# Side-chain replacements in a nanobody against 3-sulfinopropanoyl-CoA desulfinase

The target was 3-sulfinopropanoyl-CoA desulfinase.

Target sequence: MGIASQAIGIARAAFEATVEYVKERKAFGQPIGAFQMTQAKIADMKCKLDAAMLLTLRAAWQKGQFDQGGARFSNEAAIAKLTASEAAMWIAHQALQIHGGMGYSKEMPIERYFRDAKITEIYEGTSEIQRLVIARNETGLR

Starting nanobody, numbered sequentially along the chain: EVQLVESGGGVVQPGGSLRLSCVASRITYDLHLMAWYRQTPGNQRDWLATILGDIAAKYADSVKGRFTVSRDNAKNTVYLQMNSLRPEDTALYYCRDEIHDYWGQGTLVTVSS

The predicted pose of the binder on its target:
Amino acid sequence: MGIASQAIGIARAAFEATVEYVKERKAFGQPIGAFQMTQAKIADMKCKLDAAMLLTLRAAWQKGQFDQGGARFSNEAAIAKLTASEAAMWIAHQALQIHGGMGYSKEMPIERYFRDAKITEIYEGTSEIQRLVIARNETGLR
Amino acid sequence: EVQLVESGGGVVQPGGSLRLSCVASRITYDLHLMAWYRQTPGNQRDWLATILGDIAAKYADSVKGRFTVSRDNAKNTVYLQMNSLRPEDTALYYCRDEIHDYWGQGTLVTVSS
Repeated sequence: MGIASQAIGIARAAFEATVEYVKERKAFGQPIGAFQMTQAKIADMKCKLDAAMLLTLRAAWQKGQFDQGGARFSNEAAIAKLTASEAAMWIAHQALQIHGGMGYSKEMPIERYFRDAKITEIYEGTSEIQRLVIARNETGLR
Repeated sequence: EVQLVESGGGVVQPGGSLRLSCVASRITYDLHLMAWYRQTPGNQRDWLATILGDIAAKYADSVKGRFTVSRDNAKNTVYLQMNSLRPEDTALYYCRDEIHDYWGQGTLVTVSS
């Protein structure tokens, strides 16, 4: 599954670490996970993670069909990769913001997860190509 | 079934040059996003370069200025021009379709005196 599977792994790791952190870290006498702003970010992270995972599974299934002589899957492959890579970057960035200074510690996995997603020049360029593929497939225009 | 076939590997002296080819056959789609990787025994495949559509390329720091990717769409072929080769460039070189996740079988490059 290439880029999409790697991106989902990064996103999941960052999300899970963040969920544990917000349950342990306290501010104003309560876990920071109890604050509405933090809860909104956690919910958004989960939504993006699950969406990327389902689209990746769909693309994987359709590749199997194509390998057996079925229909092309370029559109679904590009959608999955674009969604997963953008989700990974967004989730990792939110995780760093929530962890604050602790997110930059070498002992915390968030910095490692962010570095793995930091092939950013590649993500930006490939995201442009993936958008091209999707748009061409959806419009039928060259 | 889609096939990516690399060629052009061989033995070359340090400082020498090689041009690798990756030919795609039996494809029913455009090759929009193609990359080169290399692998030494016991290690994961390392990304080297990606050609982005027709007009742009990105490179790993270890090969910038020495390696150049290019393509010939009429032949469904992607190239890796390798200059100023070093012994540490010795590896099995692969091309990959980054959208559809197809790999070639690889071509061996050996840089030795």

Nothing was tested at the bench: all structures and effects on binding are computed predictions.

## 1. p.Glu98Pro

In the starting nanobody, the first template, CDR3 residue Glu98 rested against Ile3 in a target loop. With proline there, the design was predicted to bind far worse. No reliable binding arrangement emerged, perhaps because proline removed the charge and restricted the loop's backbone.

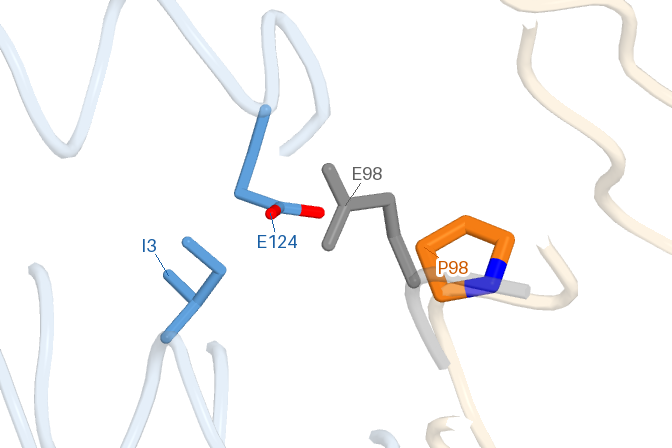
The p.Glu98Pro replacement near target Ile3 and Glu124, with the old side chain gray, the new one orange and target residues blue. Each close-up shows one of several predicted models, with close polar atoms joined by dashes; the text follows the consensus of the predictions, so the two can differ.

## 2. p.Ile99Trp

Ile99 of CDR3 lightly brushed a helical patch that included target Ala77, Ala78 and Val133. Tryptophan was predicted to make binding much worse. Its contacts could not be established, but the large indole probably needed more room than the patch offered.

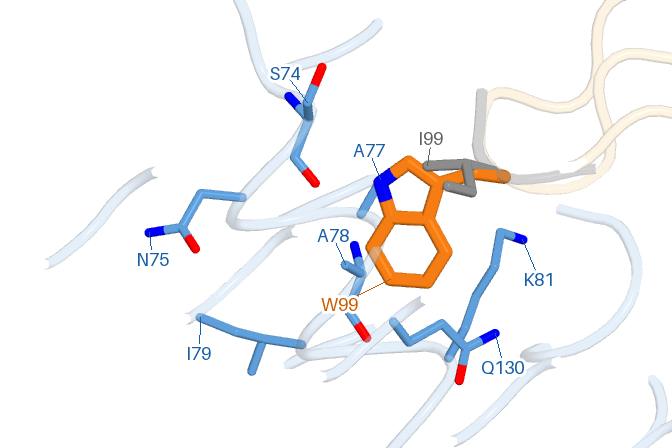
The p.Ile99Trp variant overlaid on the template's pose, near target Ala77, Ala78 and Lys81.

## 3. p.His100Pro

His100 of CDR3 lay against target Phe73 and Ser74, hydrogen-bonded to that serine, and made a backbone hydrogen bond with target Lys63. The proline design was predicted to bind far worse. Its placement was uncertain; proline cannot supply histidine's side-chain hydrogen bond and may also have distorted the loop.

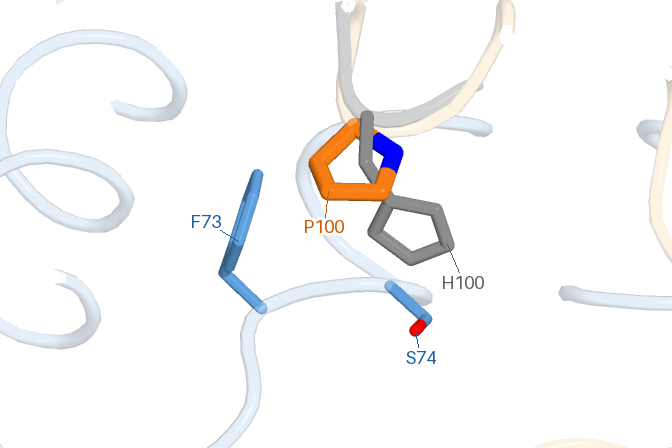
The p.His100Pro variant overlaid on the template's pose, beside target Phe73 and Ser74.

## 4. p.Leu33Phe

Leu33 of CDR1 sat against Thr126 and Ile129 on a target helix. Predicted binding was much worse with phenylalanine, and the complex was poorly defined. Both side chains are hydrophobic, so the ring's size or shape was the likelier problem.

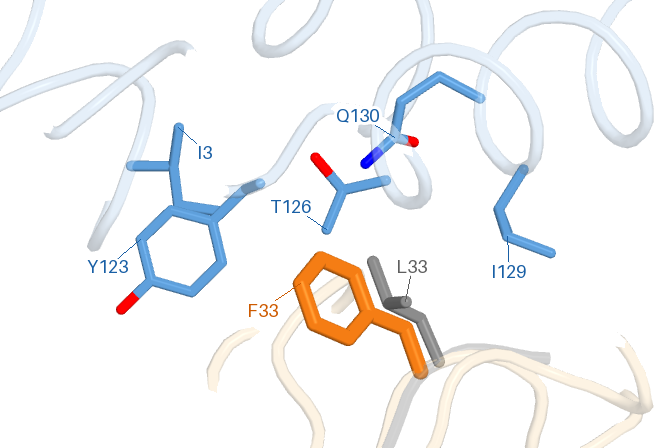
The p.Leu33Phe replacement near target Thr126, Ile129 and Gln130.

## 5. p.Gly53Arg

Gly53 of CDR2 only grazed target Ile129. Arginine gave a design predicted to bind far worse, with no trustworthy placement. A long, positive side chain may have been crowded here or repelled by nearby target Arg136.

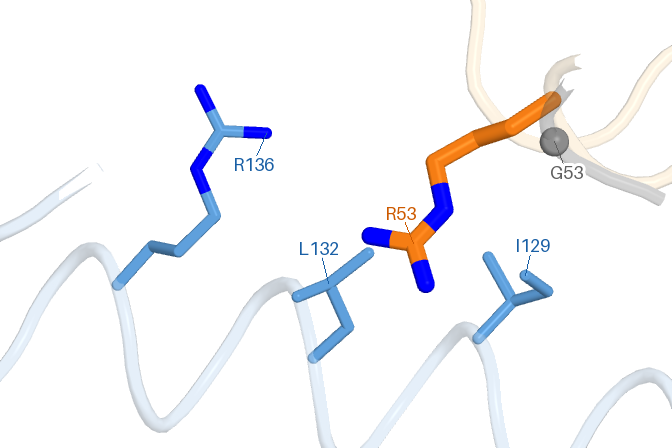
The p.Gly53Arg variant overlaid on the template's pose, near target Ile129, Leu132 and Arg136.

## 6. p.Asp101Trp

Asp101 of CDR3 formed a salt bridge with target Lys81 and a backbone hydrogen bond with target Lys63. The tryptophan design was predicted to bind much worse. Its geometry was unresolved, but trading a small acid for a bulky, neutral ring plausibly left Lys81 without a partner.

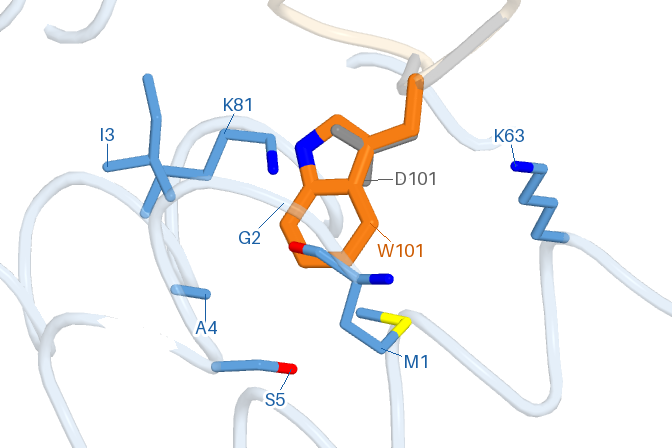
The p.Asp101Trp variant overlaid on the template's pose, near target Ser5, Lys63 and Lys81.

## 7. p.Tyr102Asn

Tyr102 of CDR3 leaned on target Lys63 and Phe66 and hydrogen-bonded to target Asp67. With asparagine, predicted binding was far worse and no dependable complex formed. Asparagine can hydrogen-bond, but probably lacked the ring's reach and packing surface. The starting nanobody remained the template.

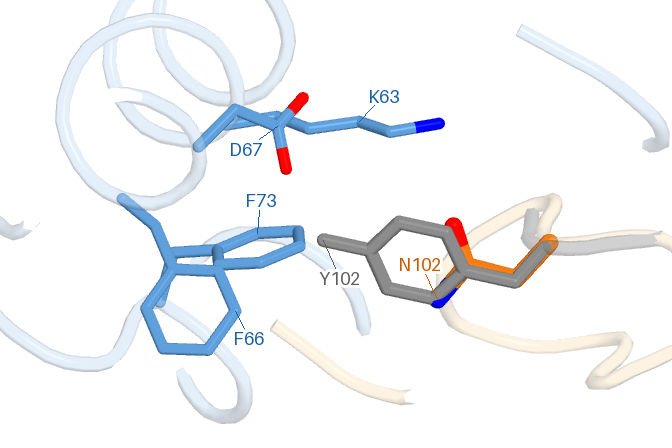
The p.Tyr102Asn variant overlaid on the template's pose, near target Lys63, Phe66 and Asp67.

## 8. p.Thr50Ile

Thr50 of CDR2 made only faint contact with target Ile122. The isoleucine design was predicted to bind better and became the template.

Ile50 itself just skimmed target Ile3 and Thr126. In the framework, however, Tyr37 gained a hydrogen bond to the backbone of Ile3 and Trp47 settled against that residue, while Glu98 lost its packing there. The more hydrophobic side chain may have helped seat the target's N-terminal loop against the framework.

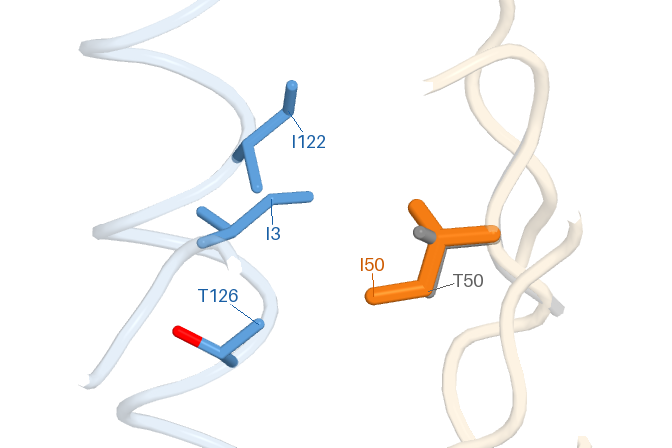
The p.Thr50Ile replacement near target Ile3, Ile122 and Thr126.

## 9. p.Thr28Asp

Thr28 of CDR1 made a backbone hydrogen bond with Arg72 in a target loop. Aspartate was predicted to bind better, and this design became the template.

Asp28 formed a salt bridge with Arg72, a charge pairing that may explain the gain. Nearby, binder Arg26 took over from Tyr29 in packing against target Phe66.

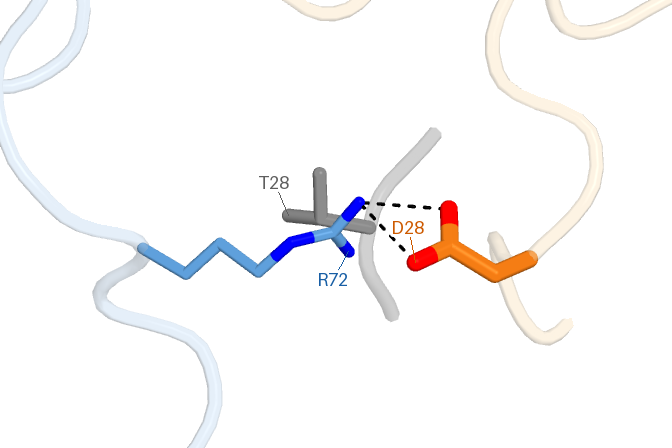
The p.Thr28Asp replacement beside target Arg72, with the old binder overlaid on the new pose.

## 10. p.Leu52Phe/p.Ile99Leu

Leu52 of CDR2 rested on target Gly125 and Thr126, while Ile99 only brushed the patch around target Ala77. Together, the replacements were predicted to bind better, and both entered the template.

Phe52 extended the contact to target Ile122 and Ile129, plausibly because a glycine leaves room for a ring against the helix. Leu99 nestled against target Ala77, Ala78 and Val133, apparently fitting where tryptophan had not. Asp28 gained a backbone hydrogen bond with Arg72, while binder Lys58 and Tyr102 lost their packing against Ile122 and Phe66, respectively. The gain could not be assigned to either replacement alone.

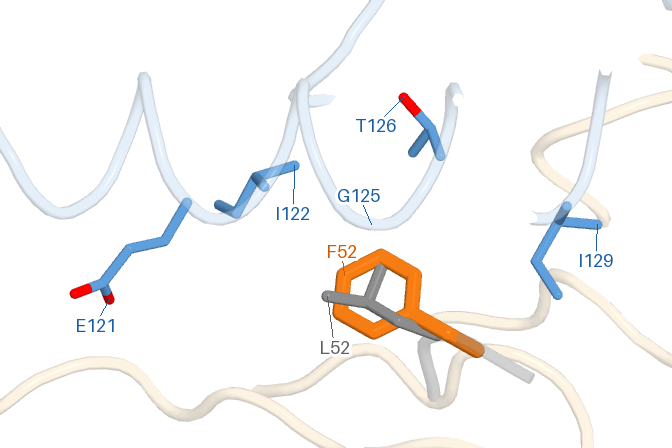
The p.Leu52Phe replacement near target Ile122, Gly125, Thr126 and Ile129.

## 11. p.Asp101Gln

Asp101 still paired with target Lys81 and bonded through the backbone with target Lys63. The glutamine design was predicted to bind far worse.

Gln101 kept the backbone bond and lay against Lys81, but the salt bridge was gone. Together with the tryptophan result, this suggested that the negative charge mattered.

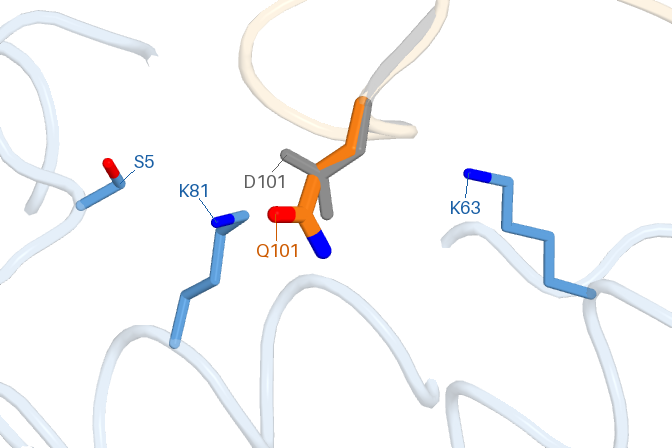
The p.Asp101Gln replacement near target Ser5, Lys63 and Lys81.

## 12. p.Arg96Gln/p.His100Leu

In CDR3, Arg96 rested on target Gly2, and His100 engaged target Lys63, Phe73 and Ser74. Replacing both was predicted to make binding much worse, and the model found no convincing arrangement. Leucine, like proline, could not hydrogen-bond to Ser74 through its side chain, but losing the arginine may also have contributed.

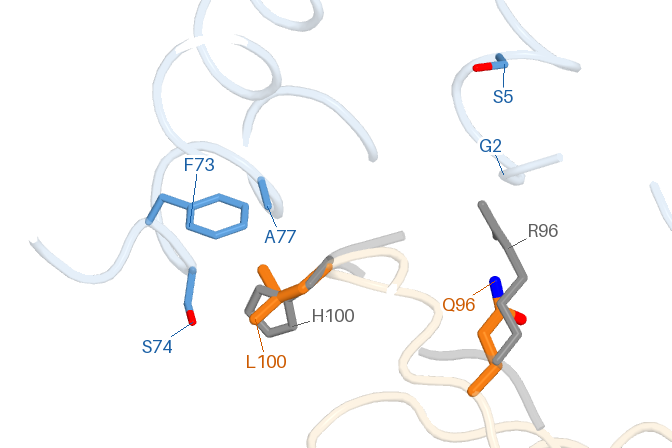
The p.Arg96Gln/p.His100Leu replacements near target Gly2, Phe73 and Ser74.

## 13. p.Gly53Asp

Gly53 still had only marginal contact with target Ile129. With aspartate, the design was predicted to bind about as well as the template, which was retained.

Asp53 formed a salt bridge with target Arg136, and binder Glu1 came against target Asp67. These contacts did not explain the unchanged outcome, although burying charge or losing glycine's flexibility may have offset the bridge. Unlike arginine, the small acid was tolerated.

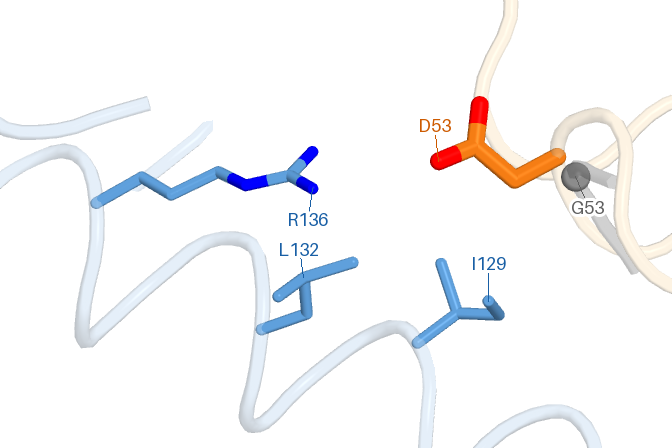
The p.Gly53Asp replacement near target Ile129, Leu132 and Arg136.

## 14. p.Glu98Val

In this template, Glu98 only skirted target Gly2, Ile3, Ala4 and Lys81. Valine was predicted to bind far worse, leaving the complex ill-defined. Such light contacts hardly accounted for the loss. Since proline had also fared badly, glutamate may have supported the loop's shape or complemented the charge of Lys81.

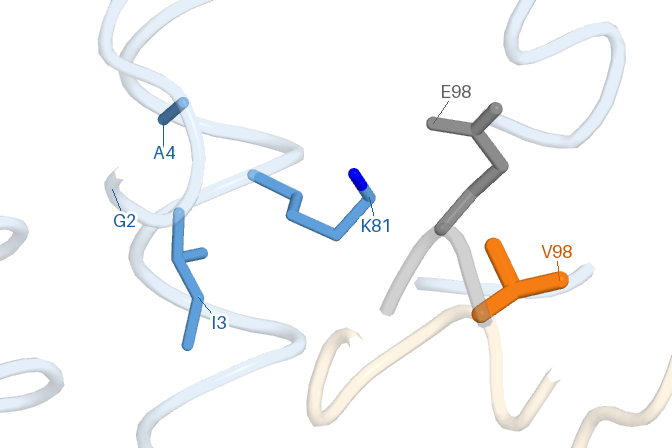
The p.Glu98Val replacement near target Gly2, Ile3, Ala4 and Lys81.

## 15. p.Gly53Glu/p.His100Asn

Gly53 lay at the edge of target Ile129, and His100 contacted target Lys63, Phe73 and Ser74. The combined design was predicted to bind much worse and had no reliable placement. Histidine's loss was a plausible cause, given the earlier designs lacking it, but glutamate's extra length over aspartate at position 53 could not be excluded.

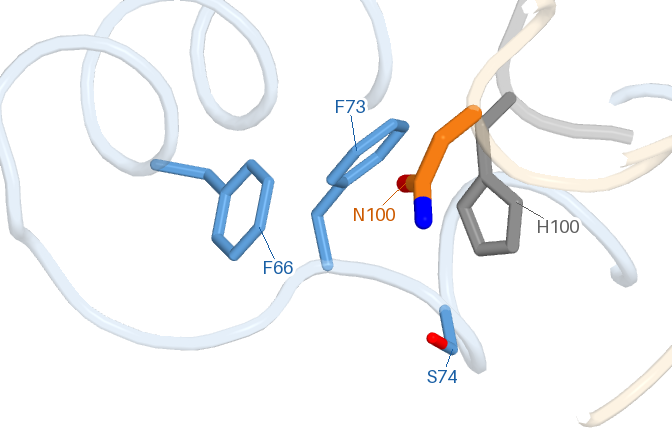
The p.His100Asn replacement near target Phe66, Phe73 and Ser74.

## 16. p.Tyr29Trp

Tyr29 of CDR1 now made only slight contact with target Arg72. Tryptophan left predicted binding essentially unchanged, and the template was kept. Trp29 reached target Phe66, but may have added little at a residue that binder Val2 and Arg26 already contacted.

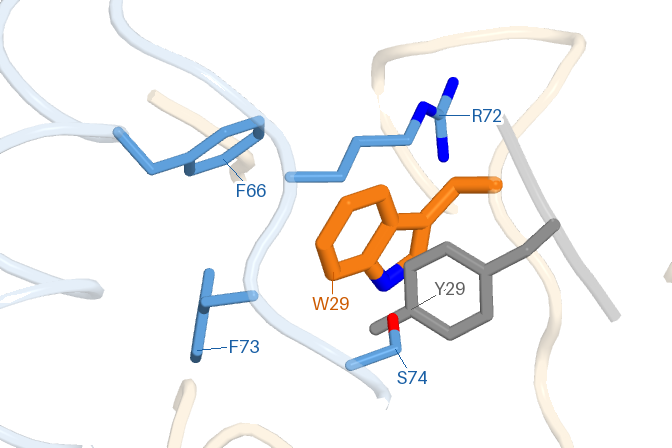
The p.Tyr29Trp replacement near target Phe66, Arg72 and Phe73.

## 17. p.Phe52Thr

Phe52 spanned target Ile122, Gly125, Thr126 and Ile129. The threonine design was predicted to bind worse and was not carried forward.

Thr52 packed only against Ile129. Binder Tyr37 also lost its hydrogen bond to Ile3, and Trp47 lost its packing against target Ile3 and Lys118. A large hydrophobic side chain here thus seemed to cover the helix and steady the neighboring framework contacts.

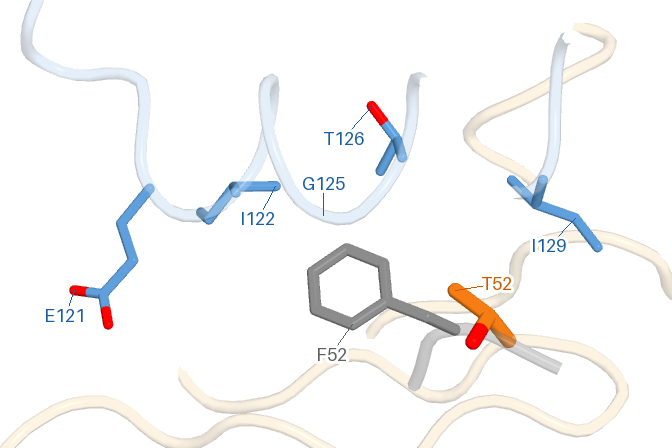
The p.Phe52Thr replacement near target Ile122, Gly125, Thr126 and Ile129.

## What the predictions favor

The best design overall was design 10, carrying p.Thr28Asp/p.Thr50Ile/p.Leu52Phe/p.Ile99Leu. It was predicted to bind far better than the starting nanobody, with a confidently modelled interface.

Final sequence: EVQLVESGGGVVQPGGSLRLSCVASRIDYDLHLMAWYRQTPGNQRDWLAIIFGDIAAKYADSVKGRFTVSRDNAKNTVYLQMNSLRPEDTALYYCRDELHDYWGQGTLVTVSS

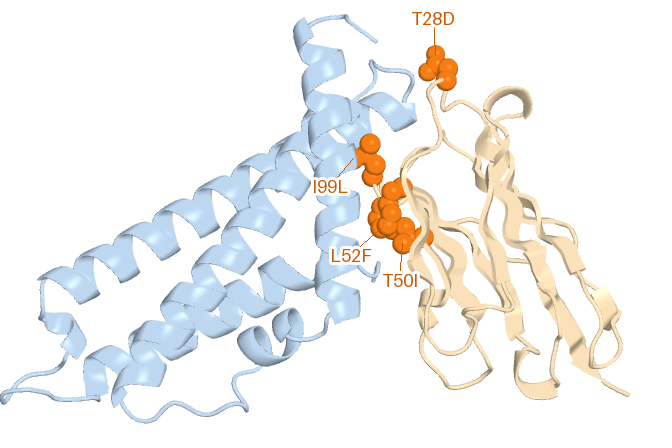
The final complex, with the target pale blue, the binder pale orange and side chains that differ from the start as orange spheres.

In CDR3, the predictions favored an acid at 101 for target Lys81, histidine at 100 for target Phe73 and Ser74, and tyrosine at 102 for target Lys63 and Asp67. They also favored keeping Glu98 despite its sparse contacts, and a medium-sized aliphatic residue at 99 for target Ala77, Ala78 and Val133.

The target helix from Ile122 to Ile129 suited well-fitted hydrophobic side chains: leucine at binder position 33, isoleucine at 50 and a large residue such as phenylalanine at 52. Framework Tyr37 and Trp47 held target Ile3. Aspartate was favored at 28 beside target Arg72, although the final model showed packing and a backbone hydrogen bond there rather than the earlier salt bridge.

The predictions argued against proline at 98 or 100, larger aromatic residues at 33 or 99, arginine at 53, a small polar residue at 52 or 102, and removing the acids at 98 or 101. Extra contacts from Asp53 or Trp29 brought no predicted gain.